# Fitting a nanobody to a helical site on an Arcicella protein

A helical surface that mixes acidic and hydrophobic side chains poses a double problem: a binder must cover the nonpolar patches without stranding nearby charges away from water. Here that surface belongs to a fibronectin type-III domain-containing protein from Arcicella, and the binder is a nanobody.

Target sequence, possibly one domain of the protein: MPKITILRSFKRYREDELNIKTSTIIQSLTGNPHFPTPQPSLEEINQSRIAFLDALVASRTGSKQATLYKKECRSILEKQLELLGLYVNMNCFDNEVIAQSSGFDVKKKGKPVGILSKPSNLTVVNGPVKGTLIANIDRIHRAKSYIYQITTSPITETSIWETHIISRKKMVFENLQSGTEYAIKVAAVGKEPMLVYSDVVFSYVL

Starting nanobody: QVQLQESGGGLVQPGGSLRLSCAASGTTSAPLIMGWYRQAPGKERELVASITVRGITLYAESVEGRFTISRDNVKNTLYLQMNSLKPEDTAMYYCRDYTYGSWGQGTQVTVSS

Backbone model:
Amino acid sequence: MPKITILRSFKRYREDELNIKTSTIIQSLTGNPHFPTPQPSLEEINQSRIAFLDALVASRTGSKQATLYKKECRSILEKQLELLGLYVNMNCFDNEVIAQSSGFDVKKKGKPVGILSKPSNLTVVNGPVKGTLIANIDRIHRAKSYIYQITTSPITETSIWETHIISRKKMVFENLQSGTEYAIKVAAVGKEPMLVYSDVVFSYVL
Amino acid sequence: QVQLQESGGGLVQPGGSLRLSCAASGTTSAPLIMGWYRQAPGKERELVASITVRGITLYAESVEGRFTISRDNVKNTLYLQMNSLKPEDTAMYYCRDYTYGSWGQGTQVTVSS
Repeated sequence: MPKITILRSFKRYREDELNIKTSTIIQSLTGNPHFPTPQPSLEEINQSRIAFLDALVASRTGSKQATLYKKECRSILEKQLELLGLYVNMNCFDNEVIAQSSGFDVKKKGKPVGILSKPSNLTVVNGPVKGTLIANIDRIHRAKSYIYQITTSPITETSIWETHIISRKKMVFENLQSGTEYAIKVAAVGKEPMLVYSDVVFSYVL
Repeated sequence: QVQLQESGGGLVQPGGSLRLSCAASGTTSAPLIMGWYRQAPGKERELVASITVRGITLYAESVEGRFTISRDNVKNTLYLQMNSLKPEDTAMYYCRDYTYGSWGQGTQVTVSS
């Protein structure tokens, strides 16, 4: 099941917003290594954007025919953007960062009420004192505390994880054995008791 | 890539008529939006008329009622029927394809007694 959704509908955009958003998407996809063969092409999208802008200017007189022409130009652009969004969706491989690089709006699938997001960007580095590891994550919205767990590598079914509950997103592990590889993971704690742990990060202690 | 070839220009007396044609090649589907532009000596290129693939048209005020734009989506050909021609209509006339951003080479229309 996909974890993200590319928002491909532009029907509710104001005319100026549609032009700006189209320009942003073109800019974001130009030279983007994640999206090497956009379809429709970025040139086709830009030409439809130009046609829509010309139609906007022509429609300022308020004539019925100019308004109909503008609506048709808008419909053409919206359809092309919808198809381009499909291309982006197929080529982002459910990766939020890659999807956001396209200039399209990205929506995550809803989660049960109160369950916090899986922590990401867990980094573990050696501290200035021997036997010290410093673990850090990005702050998680609505987190009240963090549960850090650490064990020695390799991880087995009999591994014993030391648990540390702290109020800050940064954890300093001290008195570790130099030359040993440790495995570290973290979960954010909120109102709900259910925990979602990060991927495990491995680090040697100097 | 779309290639555009205009034809039908020429010399005509005031009050006369001409029919311009523009053949589009290099595509398997009809261009979504096409139009005619013109450029008189010393003036900027200006829109004369445009038409969408579904046949919705737009005309410049100066030609409305005298010129008729049309297209044949099977032949991928754009037309401009120009009636009641005036000396002010003298210009190089260009075909444009908004889908791929192509321009034709132009065809000269000269209205003079």

All structures and binding effects below come from computation rather than experiment. Residues are numbered sequentially along each chain, not by an antibody scheme.

Initially, the binder's CDR1 rests on target I76, CDR2 gathers around target Y69 and E72, and CDR3 reaches from target E44 to D54. Every mutation is made in the binder, starting from the running best.

## 1. Y100F

The binder bearing Y100F is predicted to engage the target about as tightly as the starting design does. This CDR3 ring packs against target E44 with or without its hydroxyl, which appears dispensable. The starting design remains the running best.

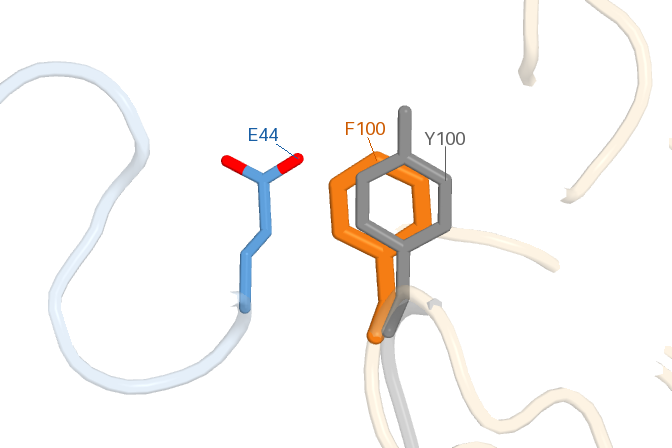
Y100F beside target E44, with the old side chain in gray, the new one in orange and target residues in blue. These views use one predicted model apiece and draw its polar contacts as dashes; the text counts only contacts that most of the models share.

## 2. L32N + G101Q

With L32N + G101Q, predicted affinity roughly matches the running best. In CDR1, N32 touches target I76 as leucine did. In CDR3, G101 only grazed target Q47, whereas Q101 makes a backbone hydrogen bond with target E43. Binder Y98, however, loses its hydrogen bond to target D54, and T99 replaces Y100 against target E44. Gains and losses may cancel, and neither mutation is kept.

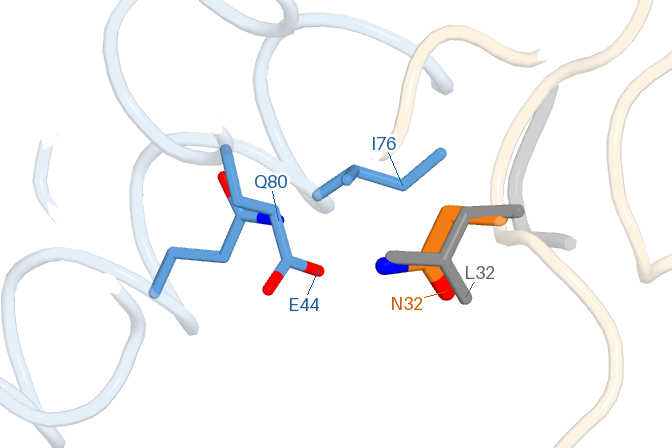
L32N with target E44, I76 and Q80.

## 3. S29R + V53I

The S29R + V53I variant is predicted to be the stronger binder. In CDR1, S29 had no steady contact, but the long, positive R29 forms a salt bridge with target E44. CDR2 position 53 makes no lasting contact as either residue. Binder R96 also trades a hydrogen bond with target Q47 for a salt bridge with D54. Charge pairing plausibly explains the gain, although the mutations are not separated here. Both are carried forward.

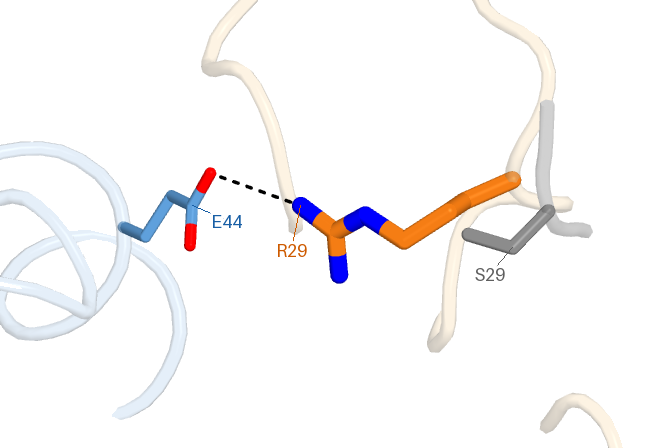
S29R with target E44.

## 4. T52H

The binder bearing T52H is predicted to engage the target far less tightly than the running best does. T52 in CDR2 packs against target Y69 and E72; with histidine, no reliable bound arrangement emerges. The ring may be too bulky for this space.

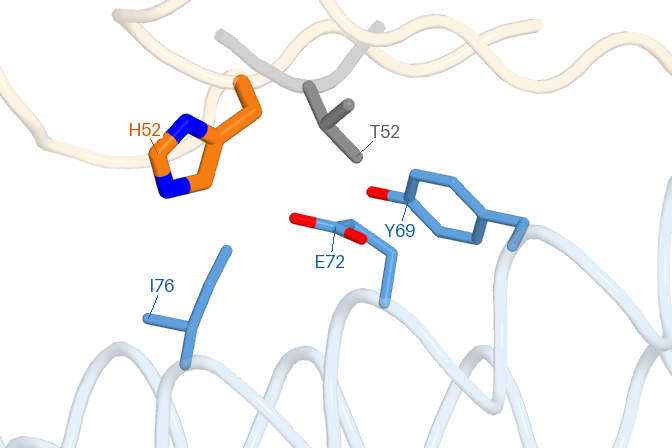
T52H with target Y69, E72 and I76.

## 5. L58S

With L58S, computed affinity falls sharply. The CDR2 leucine covers target A66 and Y69, while serine reaches only Y69. Binder Y37 gains a hydrogen bond to target D54, but R96 leaves D54 for Q47. A small polar side chain probably covers this hydrophobic patch poorly.

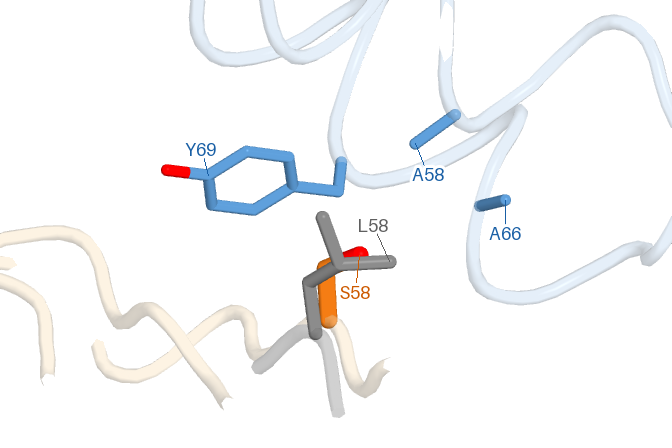
L58S with target A58, A66 and Y69.

## 6. L32P

The L32P variant is modelled as the weaker binder. Proline still touches target I76, and binder T99 gains packing on target E44, but binder R96 again abandons target D54 for Q47. Proline's backbone constraint may shift how the loops sit.

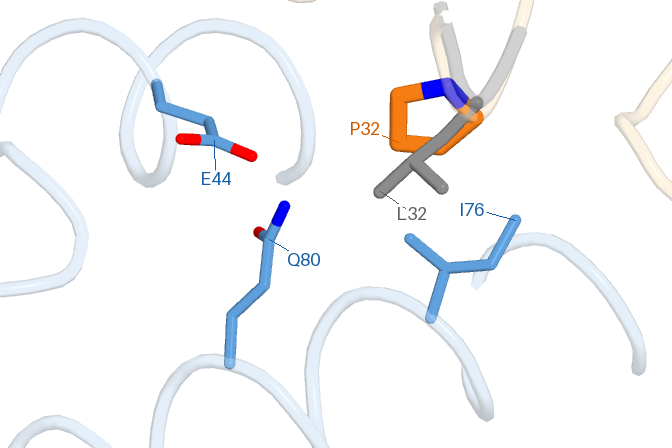
L32P with target E44, I76 and Q80.

## 7. S50H

The binder bearing S50H is expected to hold the target about as tightly as the running best does. Like serine, histidine at this CDR2 position packs on target Y69 and hydrogen-bonds to it. The larger side chain brings no evident benefit, so S50 stays.

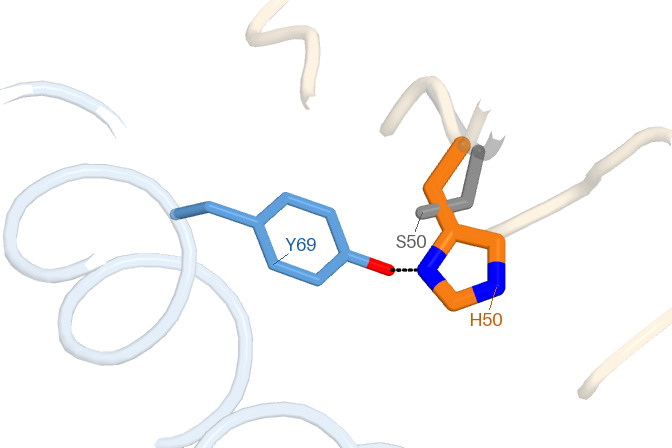
S50H with target Y69.

## 8. T52A + R96H

With T52A + R96H, predicted affinity drops steeply. A52 retains contact with target E72 but loses Y69. In CDR3, the shorter, mostly neutral H96 gives up arginine's salt bridge with target D54 and merely brushes Q47. Either loss could account for the result.

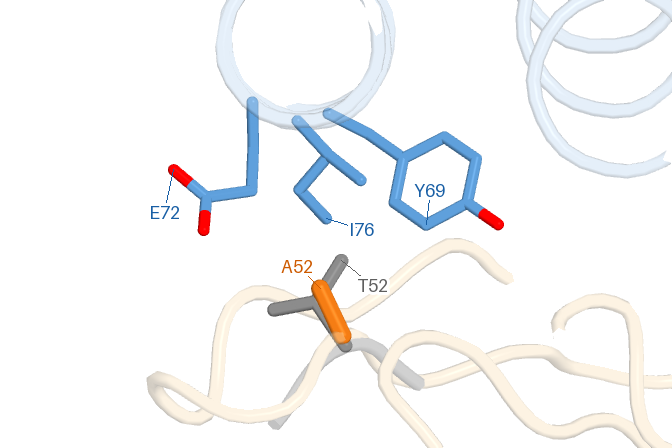
T52A with target Y69, E72 and I76.

## 9. Y100F

The Y100F variant, now built on S29R + V53I, is predicted to be the stronger binder and becomes the running best. F100 packs on target E44 as tyrosine did, and binder T99 now joins it. That added packing may help, though the contacts do not fully explain the difference from candidate 1. A mutation's effect can depend on its background.

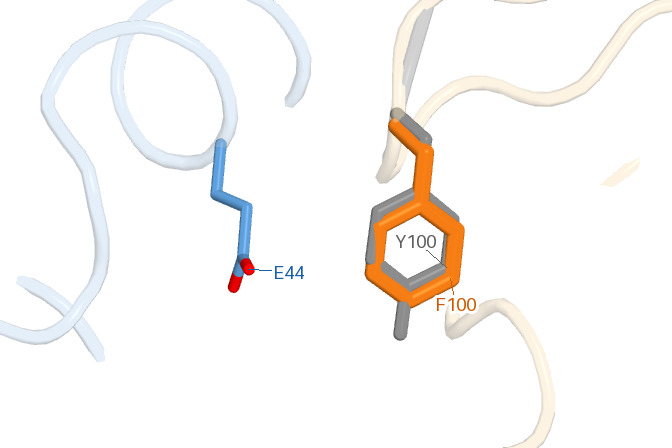
Y100F with target E44, the old binder laid onto the new pose.

## 10. R29M

The binder bearing R29M is predicted to engage the target far less tightly than the running best does. Methionine is long but uncharged, and it makes no steady contact where arginine paired with target E44. Binder T99 also slips off E44. This single change supports a role for R29's charge in candidate 3.

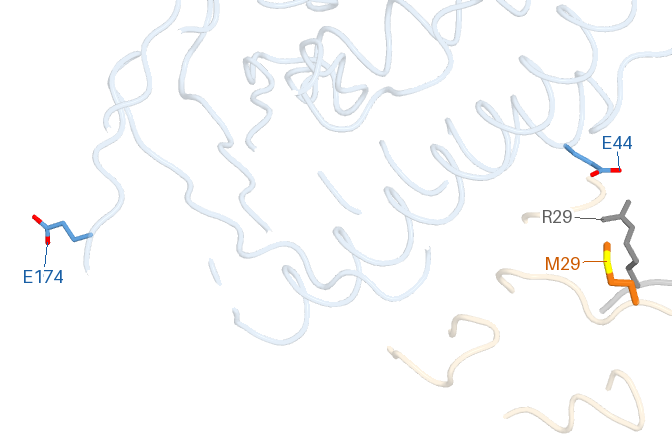
R29M with target E44 and E174.

## 11. T99I

With T99I, modelled affinity decreases greatly. Isoleucine still packs on target E44, yet the salt bridge between binder R96 and target D54 disappears, as does a contact that binder I33 has acquired with target C73. Extra bulk in CDR3, or the missing hydroxyl, may disturb the wider fit.

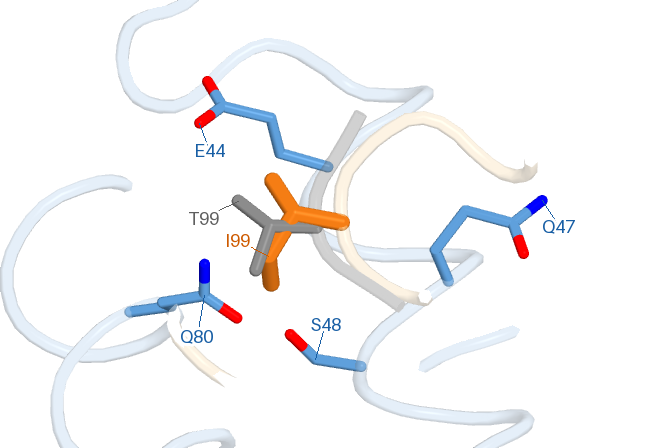
T99I with target E44, Q47, S48 and Q80.

## 12. T99H

The T99H variant is predicted to be much the weaker binder. H99 adds a hydrogen bond to the packing on target E44, but binder I33, R96 and Y98 lose their contacts with target C73, D54 and I50, respectively. The local gain seems to come at the expense of the overall fit.

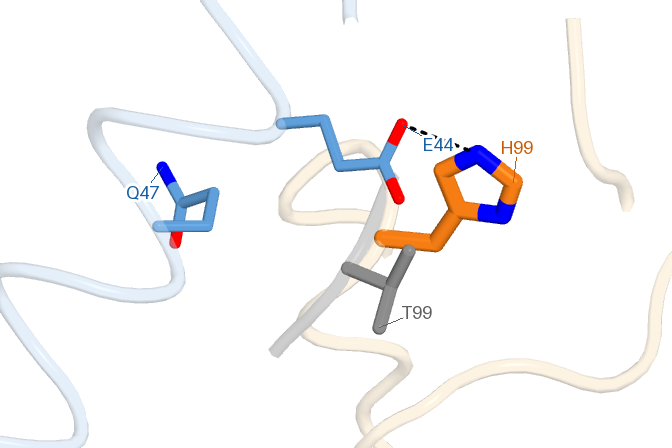
T99H with target E44 and Q47.

## 13. T52E

The binder bearing T52E is expected to engage the target far less tightly than the running best does. Threonine's packing on target Y69 and E72 gives way to a complex that cannot be placed with confidence. Repulsion from E72 is plausible, but the histidine result suggests that shape matters too.

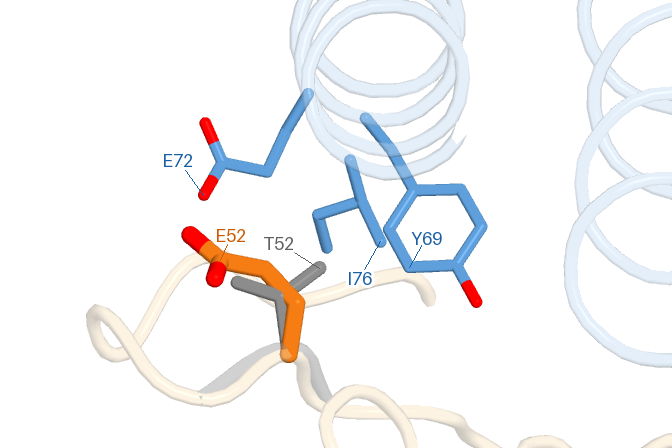
T52E with target Y69, E72 and I76, the variant laid onto the earlier design's pose.

## 14. T99D

With T99D, predicted affinity is far lower. Where threonine packed on target E44, aspartate brings a like charge close, and the contacts lost with T99H vanish again. Since hydrophobic, aromatic and acidic replacements all fare badly, threonine's compact, neutral, polar side chain seems particularly suited here.

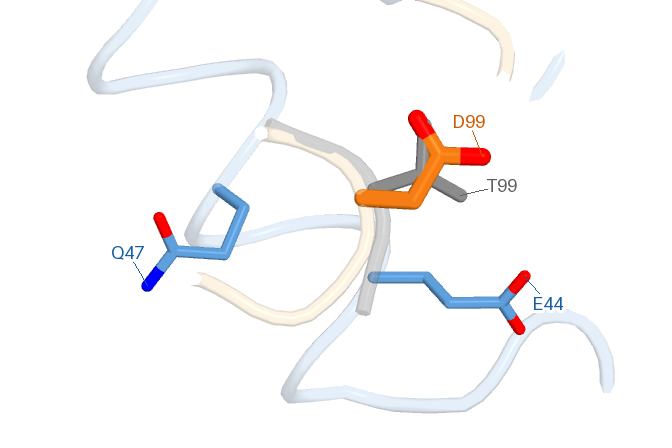
T99D with target E44 and Q47.

## 15. L58E

The L58E variant is computed to be the weaker binder by a wide margin. Leucine's packing on target A66 and Y69 is replaced by no dependable binding geometry. Burying a carboxylate there would probably be costly, consistent with the hydrophobic preference suggested by L58S.

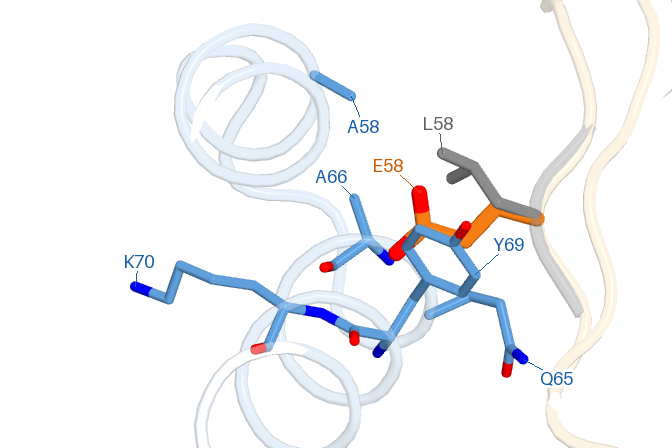
L58E with target A58, Q65, A66, Y69 and K70, the variant laid onto the earlier design's pose.

## 16. I56T + Y98M

The binder bearing I56T + Y98M is predicted to engage the target far less tightly than the running best does. In CDR2, T56 preserves packing on target L68, Y69 and E72 and adds a hydrogen bond to E72. In CDR3, Y98 packed on target I50 and A51 and hydrogen-bonded to D54, whereas M98 only skims Q47 and Y69. Binder R96 also loses its salt bridge. Removing the tyrosine is the likelier cause, but neither mutation is tested alone.

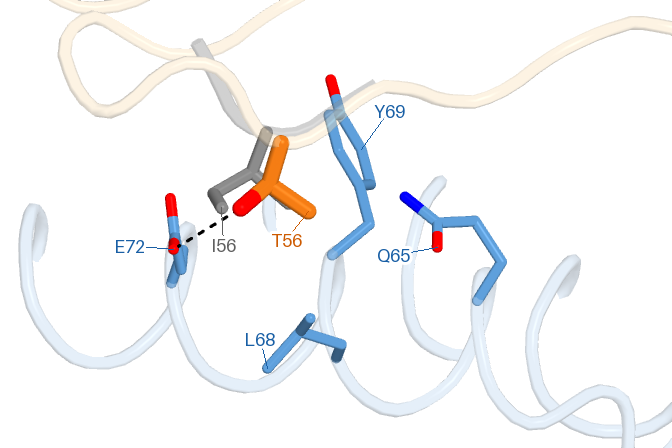
I56T with target Q65, L68, Y69 and E72.

## 17. L58M + D97F

With L58M + D97F, expected affinity decreases. M58 keeps leucine's contacts with target A66 and Y69 and also reaches A58. In CDR3, D97 lightly touched target Q47, while F97 finds no steady partner. Binder I33 exchanges target C73 for A51, and binder Y37 gains a hydrogen bond to target D54. These contacts do not clearly explain the decline.

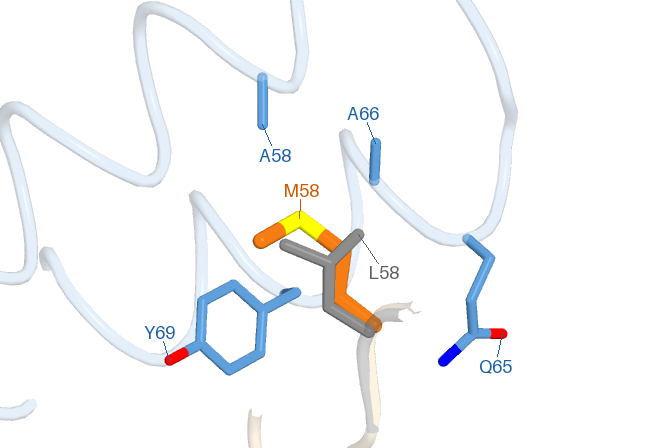
L58M with target A58, Q65, A66 and Y69.

## 18. S50T + F100V

The S50T + F100V variant is predicted to be a much weaker binder. T50 keeps serine's packing and hydrogen bond with target Y69. The smaller V100 loses the ring's packing on target E44 and scarcely reaches E43 and Q47. Binder contacts with target C73, I50 and, through R96, D54 also go. Loss of the ring may be responsible, though S50T could contribute.

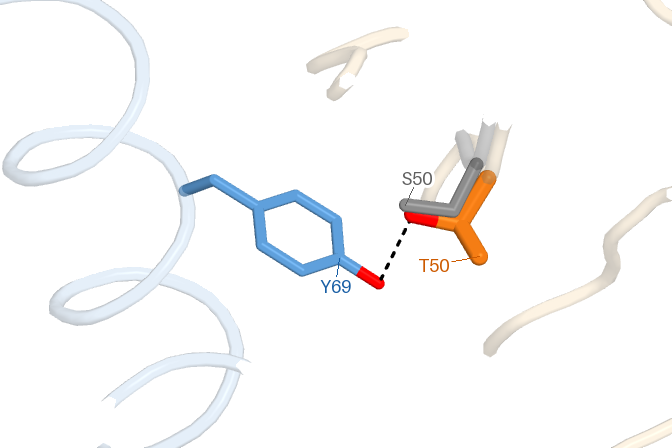
S50T with target Y69.

## The resulting design

The best design overall is candidate 9, carrying S29R + V53I + Y100F. It is predicted to bind far more strongly than the starting nanobody, and its interface is modelled with confidence.

Final sequence: QVQLQESGGGLVQPGGSLRLSCAASGTTRAPLIMGWYRQAPGKERELVASITIRGITLYAESVEGRFTISRDNVKNTLYLQMNSLKPEDTAMYYCRDYTFGSWGQGTQVTVSS

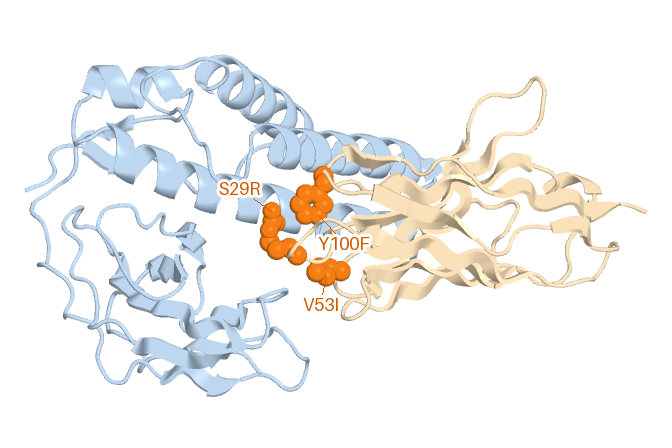
The whole final complex, with the target in pale blue, the binder in pale orange and side chains that differ from the start as orange spheres.

## What this target wants from a binder

The predictions favor positive partners for the target's acidic residues: binder R29 for E44, R96 for D54 and R54 for E72, although R54 is never varied. Beside target E44, they favor threonine at binder position 99 and an aromatic ring at 100, preferably phenylalanine once S29R + V53I is present. Binder Y98 appears well suited to covering target I50 and A51 while hydrogen-bonding to D54.

Around target Y69, they favor a compact threonine at binder position 52, a hydrophobic leucine at 58 and a hydrogen-bonding residue at 50, where serine and histidine both serve. Binder I56 adds packing there, while L32 and I33 cover target I76.

The predictions argue against removing either tested arginine, placing acids at binder positions 52, 58 or 99, enlarging 52 or 99, shrinking 58, or putting proline at 32. They also counsel checking the whole interface after each mutation, because a preserved local contact often accompanies loss of the salt bridge between binder R96 and target D54.